# Shaping a minibinder against a Peptoniphilus esterase

The target was an SGNH hydrolase-type esterase domain-containing protein from Peptoniphilus.

Target sequence, possibly one domain of the protein: MGKIVVNIVGDSIVNGNSFSKIESDKILFNNFGVNGEMSSNVLYRIDSLLDCDLLVLFYGLNDFLNGMSVDYVVENTEKILQKSKSKVLLCIPQMVNTKELRFIFNPEGINRKLEKLYDEYIKLNFNNFKILNFYYLLKEVELFDGIHPNEKTHEDMKKVFLEFLEVNYGFYK

Starting minibinder: MSRRRGLSRAEVERLIRRLRRRLQELRQILRDRPERGDDDSEADQRAMLQIVRIRREIERLQQ

Predicted starting complex, target first:
């Protein structure tokens, strides 16, 4: 009697309540969040995390905050897709708050890269992935520093994630 | 929210039931979609957005 195994891999947002402490009779959720990771860091360690029924990838904000291009993220994601024999869920992070970041970063540029990331992900020529677009689905977010979700936004993200799994995968049949 | 008049408890309950029925319909539409390439992902994104919005409205009405 084995549960469906979902490996969730990404950055500090994966470590938050959105993807933590999820109880299910049918699904084992393994949390592999590492604070500060970019897509390249996830690629570096992914080989040991591929043994699952669903691989959930949540990254991109740290890449863009460090000045990496959308193409950089897409290329790293493509390499992971090539390695995975299982279904992959590509998450696009929530928006950043441009007002809180206008003096430190180019925050509008980060949000434009999040939009472009969706446009590029749908072009990927693979048949084993779906896209969960938090940027699109959460039109309003509460961020305690302009980047990181507060508890309310984490709870909203968790609800969206679990709803997405229920309706888009046959795990709950 | 733009209106100042409140709904009765019965009206709120009927609205919630209608919203839950719509939510169930949207969920079924997504579950029944055949496996497709990326060309249909925009329609799936719009359906998920409706689901998220309806769920939030139900939560608001229950407060």
């Amino acid at each position: 009697m084995g549960k469906i195994v979902v490996n969730i891999v990404g950055d500090s947002i994966v470590n938050g309540n959105s993807f933590s402490k999820i109880e299910s009779d049918k699904i084992l959720f393994n949390n592999f969040g590492v604070n500060g990771e970019m897509s390249s860091n996830v690629l570096y360690r992914i080989d040991s995390l591929l043994d699952c029924d669903l691989l959930v990838l949540f990254y991109g904000l740290n890449d863009f905050l460090n000045g990496m291009s959308v193409d950089y993220v897409v290329e790293n994601t493509e390499k992971i897709l090539q390695k995975s024999k299982s279904k992959v869920l590509l998450c696009i992070p929530q928006m950043v708050n441009t007002k809180e970041l206008r003096f430190i970063f180019n925050p509008e540029g980060i949000n434009r890269k999040l939009e472009k990331l969706y446009d590029e992900y749908i072009k990927l020529n693979f048949n084993n992935f779906k896209i969960l677009n938090f940027y699109y689905l959460l039109k309003e977010v509460e961020l305690f520093d302009g980047i990181h979700p507060n508890e309310k936004t984490h709870e909203d993200m968790k609800k969206v994630f679990l709803e997405f799994l229920e309706v888009n995968y046959g795990f709950y049949k | 929210m733009s209106r100042r008049r409140g709904l009765s408890r019965a009206e709120v309950e009927r609205l919630i039931r209608r919203l839950r029925r719509r939510l169930q319909e949207l969920r079924q539409i997504l579950r029944d979609r055949p496996e497709r390439g990326d060309d249909d992902s925009e329609a799936d994104q719009r359906a998920m957005l409706q689901i998220v919005r309806i769920r939030r409205e139900i939560e608001r009405l229950q407060q």

All structures and binding effects here are model predictions, and none should be taken as an experimental finding.

## The loop and the target's strands

The first variant made two replacements in the binder's loop, D to S at position 39 and D to N at position 40. Neither aspartate had a lasting contact with the target. The pair was predicted to strengthen binding, and became the running best. S39 hydrogen-bonded to target K130. N40 lay against target K130 and I131, hydrogen-bonded to the I131 backbone, and reached Y118 through a backbone hydrogen bond. Unlike aspartate, serine and asparagine can donate side-chain hydrogen bonds, which probably suited this strand.

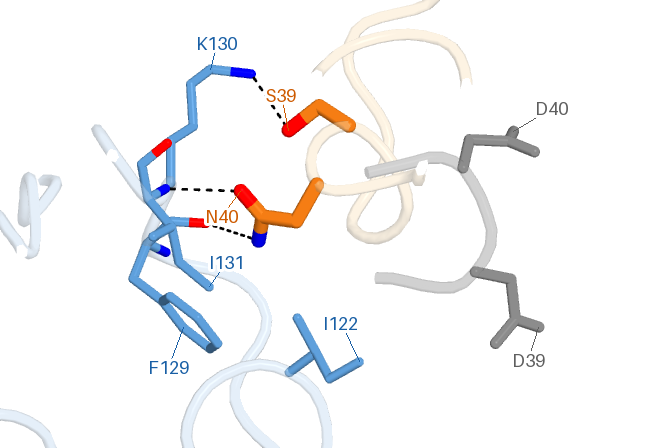
D to S at position 39 and D to N at position 40 near target K130 and I131, with old side chains gray, new ones orange and target residues blue. Only one of the repeated predictions is pictured each time, with dashes for its possible hydrogen bonds; some don't hold up in repeat predictions, and the text doesn't count them.

## Along the two helices

Next came Q to V at position 45 and M to V at position 48, in the second helix. Q45 had rested on target Y118 and Y136, and M48 on L137, E163 and F164. The model's call was that binding was sharply down, and it found no reliable placement for the binder. Short, branched valines may have lacked the reach for these surfaces.

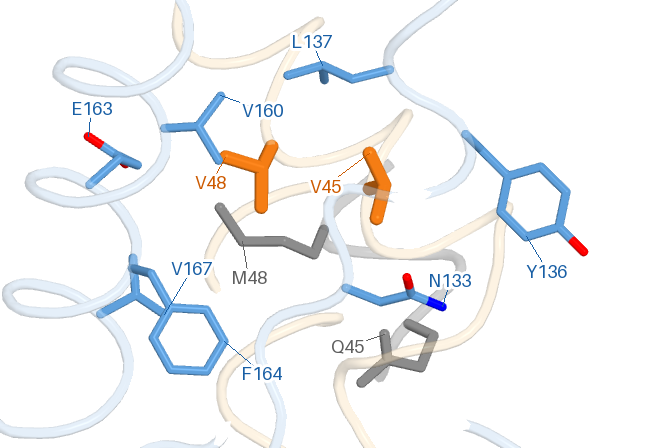
Q to V at position 45 and M to V at position 48, near target Y136, L137 and F164.

Q to R at position 62 replaced a residue that stood clear of the target near the binder's end. Predicted engagement was comparable to the running best, which stayed in place. The arginine found no partner either.

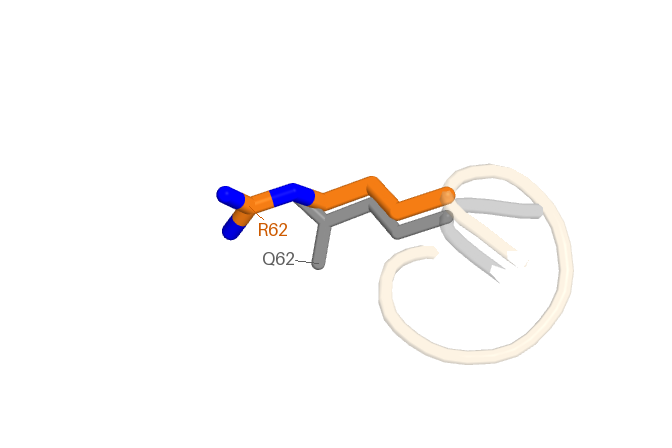
Q to R at position 62, with no target residue close enough to draw.

One variant combined R to K at position 31, Q to P at position 45, I to K at position 51 and R to E at position 55. R31 had formed a salt bridge with target E166 and touched V167. Q45 had met the two target tyrosines, I51 had met E163, and R55 had met K159. Together, the replacements appeared to disfavor binding strongly, and the model could not settle on a complex. Proline may have distorted the helix, though any of the four could have contributed.

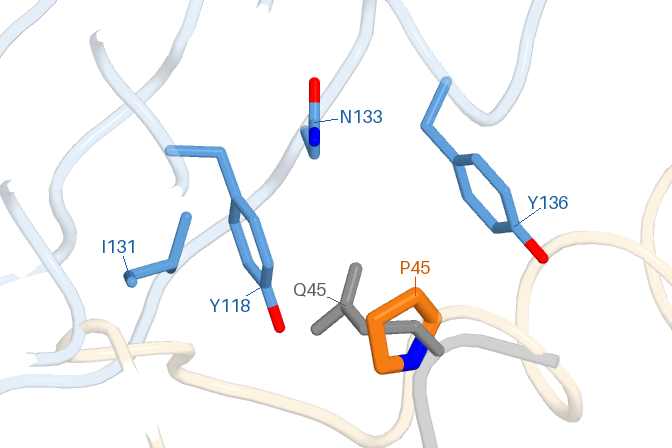
Q to P at position 45, overlaid on the earlier pose near target Y118 and Y136.

R to N at position 27 came with N to V at position 40. R27 had paired with target E163 and leaned on V167, while N40 had held the strand at I131. Following these replacements, predicted binding was greatly reduced, with no dependable pose. Asparagine cannot form a salt bridge and valine has no polar group, so two separate anchors may have gone at once.

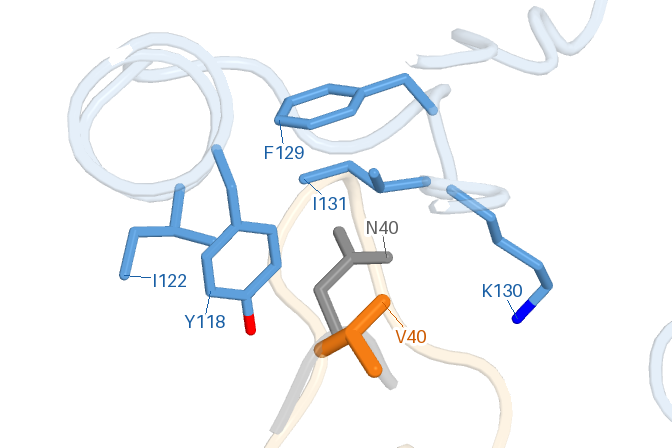
N to V at position 40, overlaid on the earlier pose near target K130 and I131.

## Around target L137 and V160

V to F at position 52 enlarged a side chain that had sat against target V160. Given this replacement, the model expected diminished binding, and it was not kept. F52 touched target L137, V160 and E163, but binder M48 lost L137 and E163, and binder R31 lost V167. The ring seemed to win its contacts by displacing others.

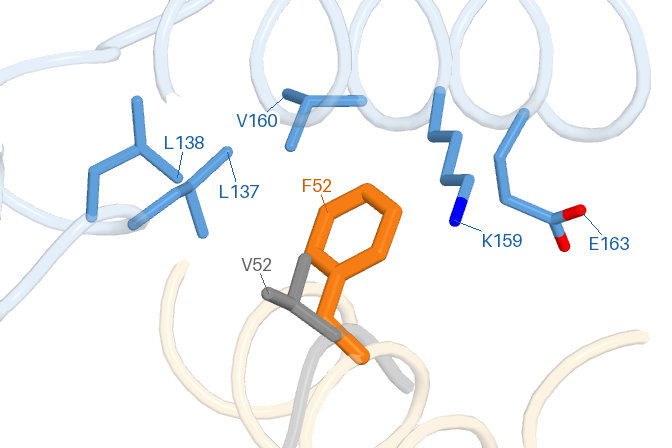
V to F at position 52, near target L137, V160 and E163.

Q to Y at position 45 and V to W at position 52 put aromatic rings where the binder had met target Y118, Y136 and V160. The pair was predicted to weaken binding severely. Y45 touched target N133, Y136 and L137. W52 hydrogen-bonded to the L137 backbone and spread across L138, D156, K159 and V160. Meanwhile, binder N40 lost its bonds to Y118 and I131 and bonded to N168 instead. The extra bulk probably shifted the binder enough to unseat its loop.

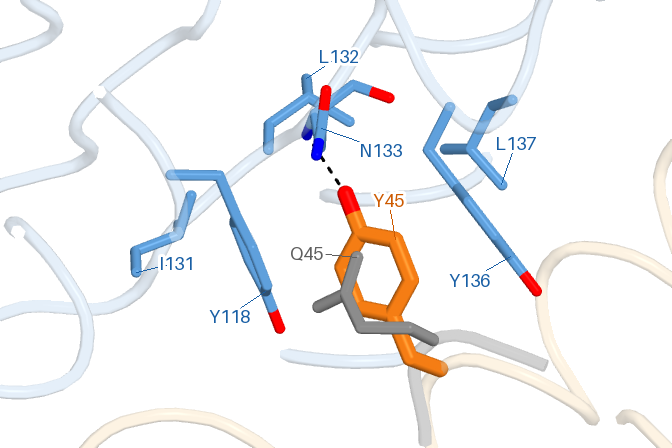
Q to Y at position 45, near target N133, Y136 and L137.

## The loop and the charged edge

N to F at position 40 replaced the residue bonded to target Y118 and I131. The call was that predicted binding was down, and asparagine stayed. F40 lay against target I131 and F164 but made neither hydrogen bond. Hydrophobic contact apparently did not make up for them.

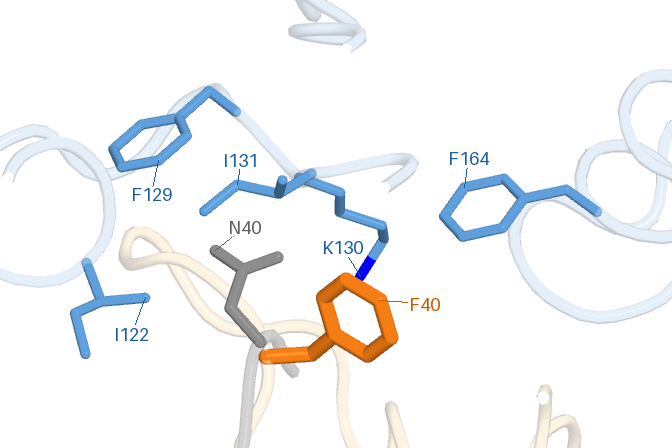
N to F at position 40, near target I131 and F164.

E to D at position 59 shortened an acid that had paired with target K159 while sitting near the like-charged D156. Modelled engagement was on a par with the running best, so the replacement was not adopted. D59 kept the salt bridge and was no longer close to D156. Either acid seemed adequate.

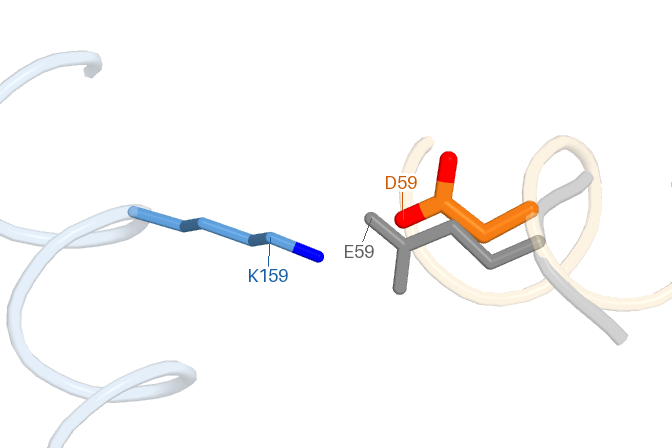
E to D at position 59, beside target K159.

Another variant combined R to E at position 20, S to D at position 39, N to D at position 40 and R to A at position 46. R20 had been away from the target and R46 had only grazed Y136, while S39 and N40 had bonded to K130 and I131. As a set, these appeared to disfavor binding in the model and were dropped. Positions 20 and 46 kept their marginal roles, but both restored aspartates let go of the target. That mirrored the first variant, making the loop the likeliest cause.

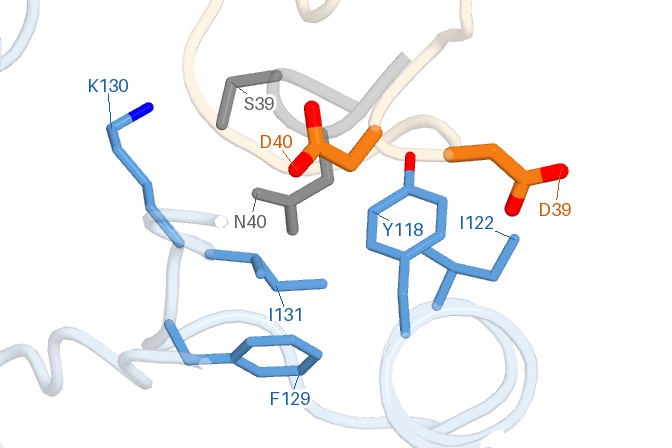
S to D at position 39 and N to D at position 40, near target K130 and I131.

## The target's helix and neighboring strand

The next replacements were R to Q at position 27, R to A at position 31, M to L at position 48 and R to M at position 53. R27 and R31 had formed salt bridges with target E163 and E166, M48 had covered L137, E163 and F164, and R53 had brushed K139. Afterward, predicted binding was much reduced, and the binder's position was uncertain. Losing both salt bridges was a plausible cause, but could not be separated from the change at 48.

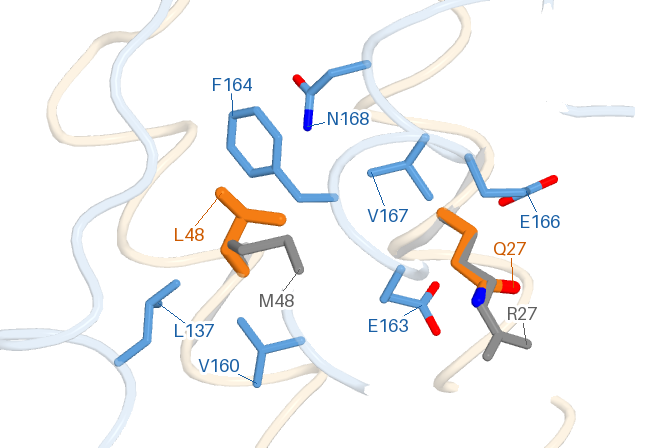
R to Q at position 27 and M to L at position 48, overlaid on the earlier pose near target E163, F164 and V167.

S to R at position 39 replaced the serine bonded to target K130. Here the model expected essentially unaltered binding, and serine was retained. R39 only skimmed target F129 and K130. The serine's bond thus looked dispensable in this design, suggesting that N40 mattered more.

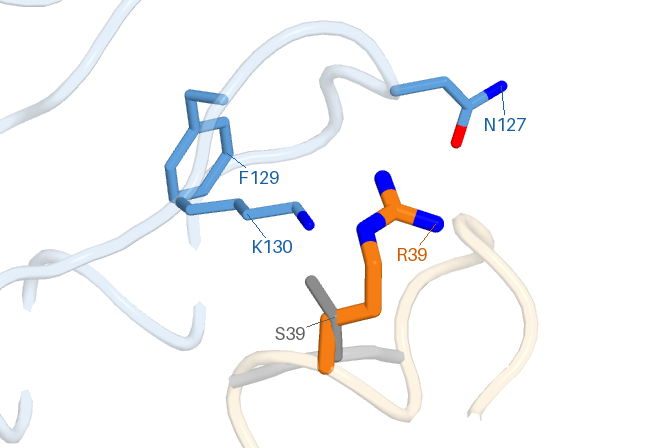
S to R at position 39, near target F129 and K130.

E to Y at position 42 was paired with M to I at position 48. E42 had just reached target Y118, whereas M48 had been seated against L137, E163 and F164. The pair was predicted to weaken binding greatly, leaving no trustworthy complex. Valine, leucine and isoleucine at 48 had now all appeared in variants that fared badly. Methionine's long, flexible chain may fit especially well, though it was never replaced alone.

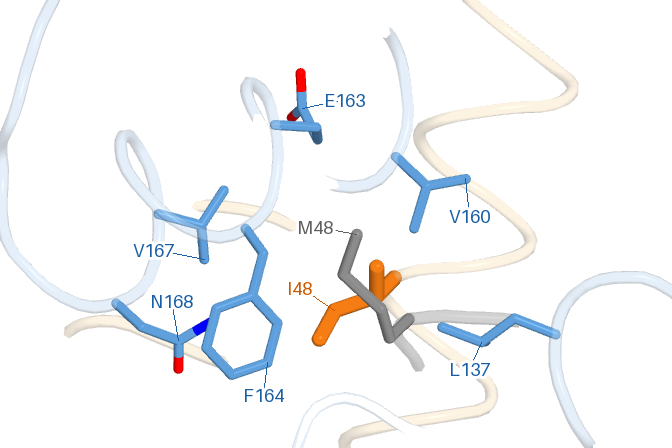
M to I at position 48, near target L137, E163 and F164.

## The end of the first helix

P to A at position 34 changed a residue that had not engaged the target. The model's call was that binding was up, and this variant became the running best. A34 nestled against target N168. Alanine also restores the backbone NH that proline lacks, which may have helped the helix approach the target.

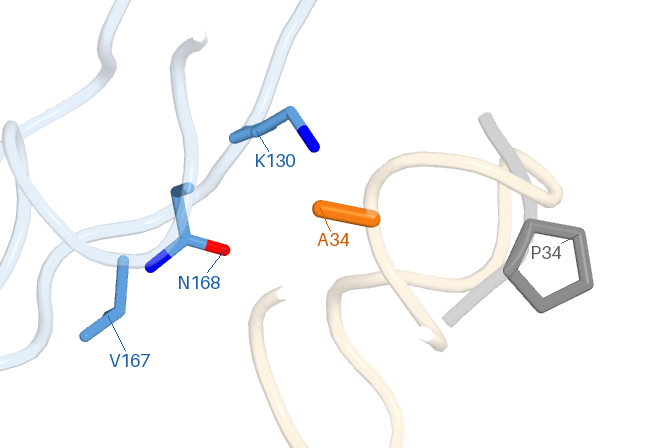
P to A at position 34, near target V167 and N168.

Next door, E to Q at position 35 neutralized an acid that had paired with target K173. Predicted engagement was similar to the running best, which was kept. Q35 lost the contact, while binder R55 picked up a salt bridge with target E163. The pairing with the target's terminal lysine may have been worth little, or its loss was offset.

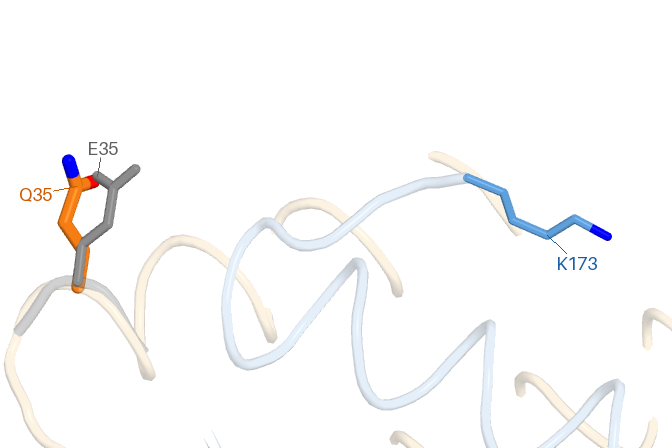
E to Q at position 35, beside target K173.

## Facing target K159 and E163

A to S at position 34 was combined with I to K at position 51, R to E at position 55 and E to Y at position 59. A34 had touched target N168 and I51 had touched E163. R55 had lain against the like-charged K159, with which E59 had formed a salt bridge. Collectively, these appeared to disfavor binding heavily, and no pose was convincing. Lysine at 51 and glutamate at 55 had now appeared together in two very poor variants. Although they looked complementary to the target's charges, they may have spoiled close packing.

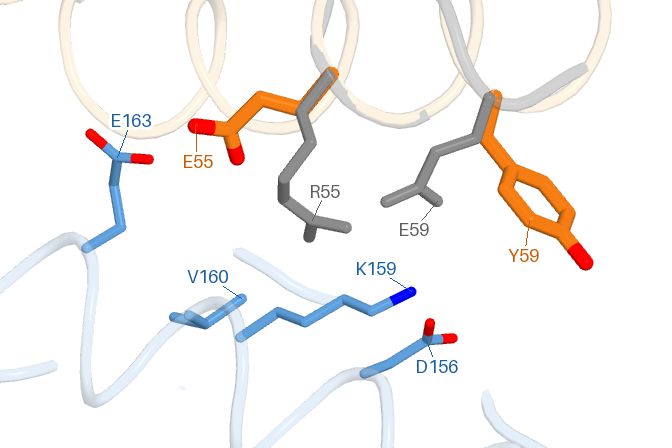
R to E at position 55 and E to Y at position 59, overlaid on the earlier pose near target D156, K159 and E163.

Then came R to Q at position 20, E to P at position 42, D to S at position 44 and R to M at position 55. R20 and D44 had been out of contact, E42 had grazed target Y118, and R55 had pressed against K159. Following these replacements, predicted binding was enhanced, and all four entered the running best. M55 lay across target K159 and E163, while Q20, P42 and S44 added no direct contacts. Binder S39 now bonded to both K130 and N168, and V52 reached L137. Methionine plausibly kept the packing without the charge repulsion, and proline may have steadied the start of the second helix, but no variant isolated either effect.

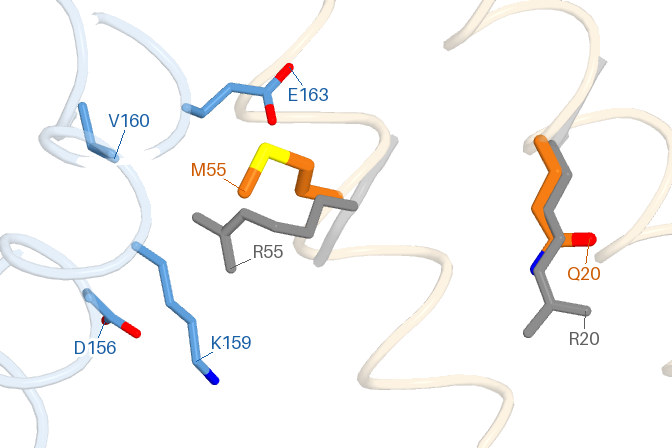
R to Q at position 20 and R to M at position 55, with target K159, V160 and E163.

## The loop beside target K130

S to R at position 39 was tried again, now with R to Q at position 53. S39 had bonded to target K130 and N168, and R53 had brushed K139. Given this pair, the model expected diminished binding, and the running best stood. R39 sat near the like-charged K130, and Q53 made no contact. Binder R31 lost target E166 and V167, and A34 lost N168. Since arginine at 39 had been tolerated earlier, either the serine had become more important or the change at 53 contributed.

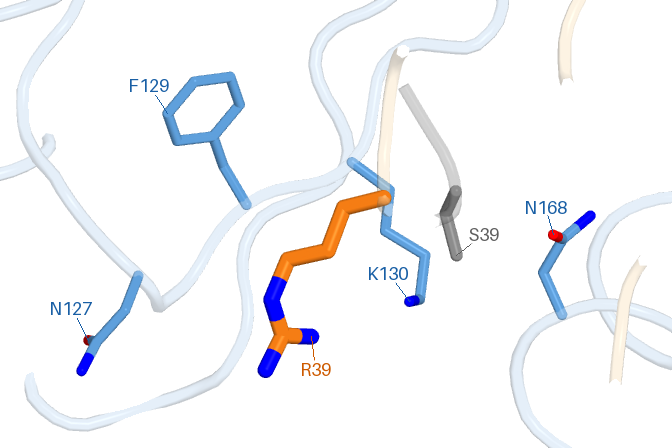
S to R at position 39, near target K130 and N168.

N to W at position 40 replaced an asparagine that by now bonded to the backbones of both target F129 and I131. It was predicted to weaken binding substantially and was not kept. W40 retained the backbone hydrogen bond to target Y118 and touched I122, K130 and I131, but lost the bonds to the strand. As with phenylalanine, a large ring seemed a poor substitute for a small amide.

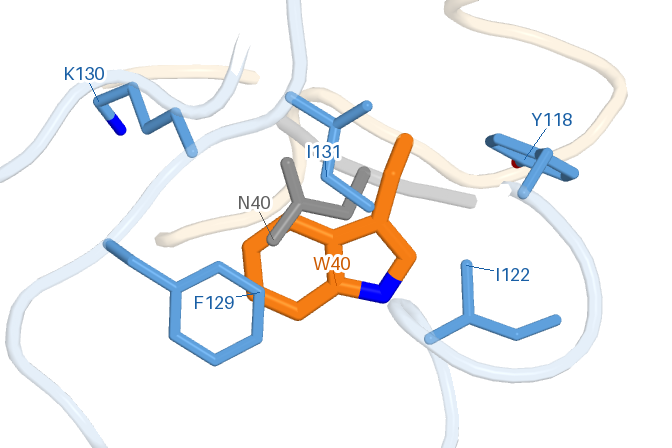
N to W at position 40, near target I122, F129 and I131.

## What this target favors

The best design overall carried Q20, A34, S39, N40, P42, S44 and M55. Its predicted binding was far better than the start's, and its interface was modelled with confidence.

Final minibinder: MSRRRGLSRAEVERLIRRLQRRLQELRQILRDRAERGDSNSPASQRAMLQIVRIMREIERLQQ

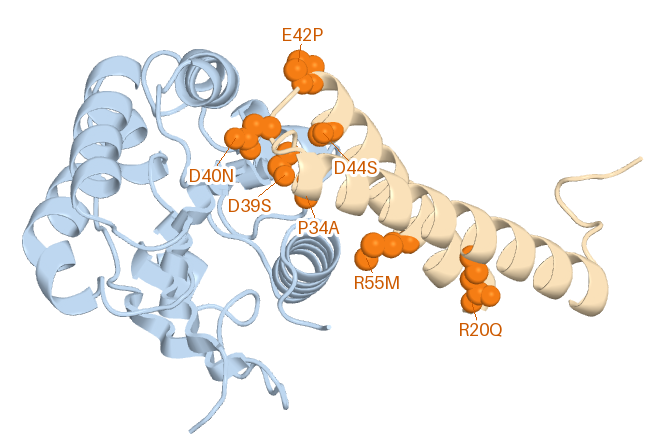
The final complex, with the target pale blue, the binder pale orange and side chains that differ from the start as orange spheres.

In the binder's loop, the predictions favor asparagine at 40 to hydrogen-bond with the target's strand, and serine at 39 beside target K130 and N168. In the first helix, they favor alanine at 34 and support keeping R27 and R31 opposite target E163 and E166, with L30 against V167.

In the second helix, the favored design kept Q45 on the target's tyrosines and a hydrophobic face of M48, L49, I51, V52 and M55 over the region around target L137, V160 and F164. Binder R56 and an acid at 59 met target D156 and K159, respectively. Many of these positions were changed only in groups, or never, so their individual worth is uncertain.

The predictions argue against a pair of aspartates at 39 and 40, aromatic rings at 40 or 52, and combinations that replace M48, remove the first helix's salt bridges or put lysine at 51 with glutamate at 55. They favor side chains that fit closely over bulkier ones that gain contacts at their neighbors' expense.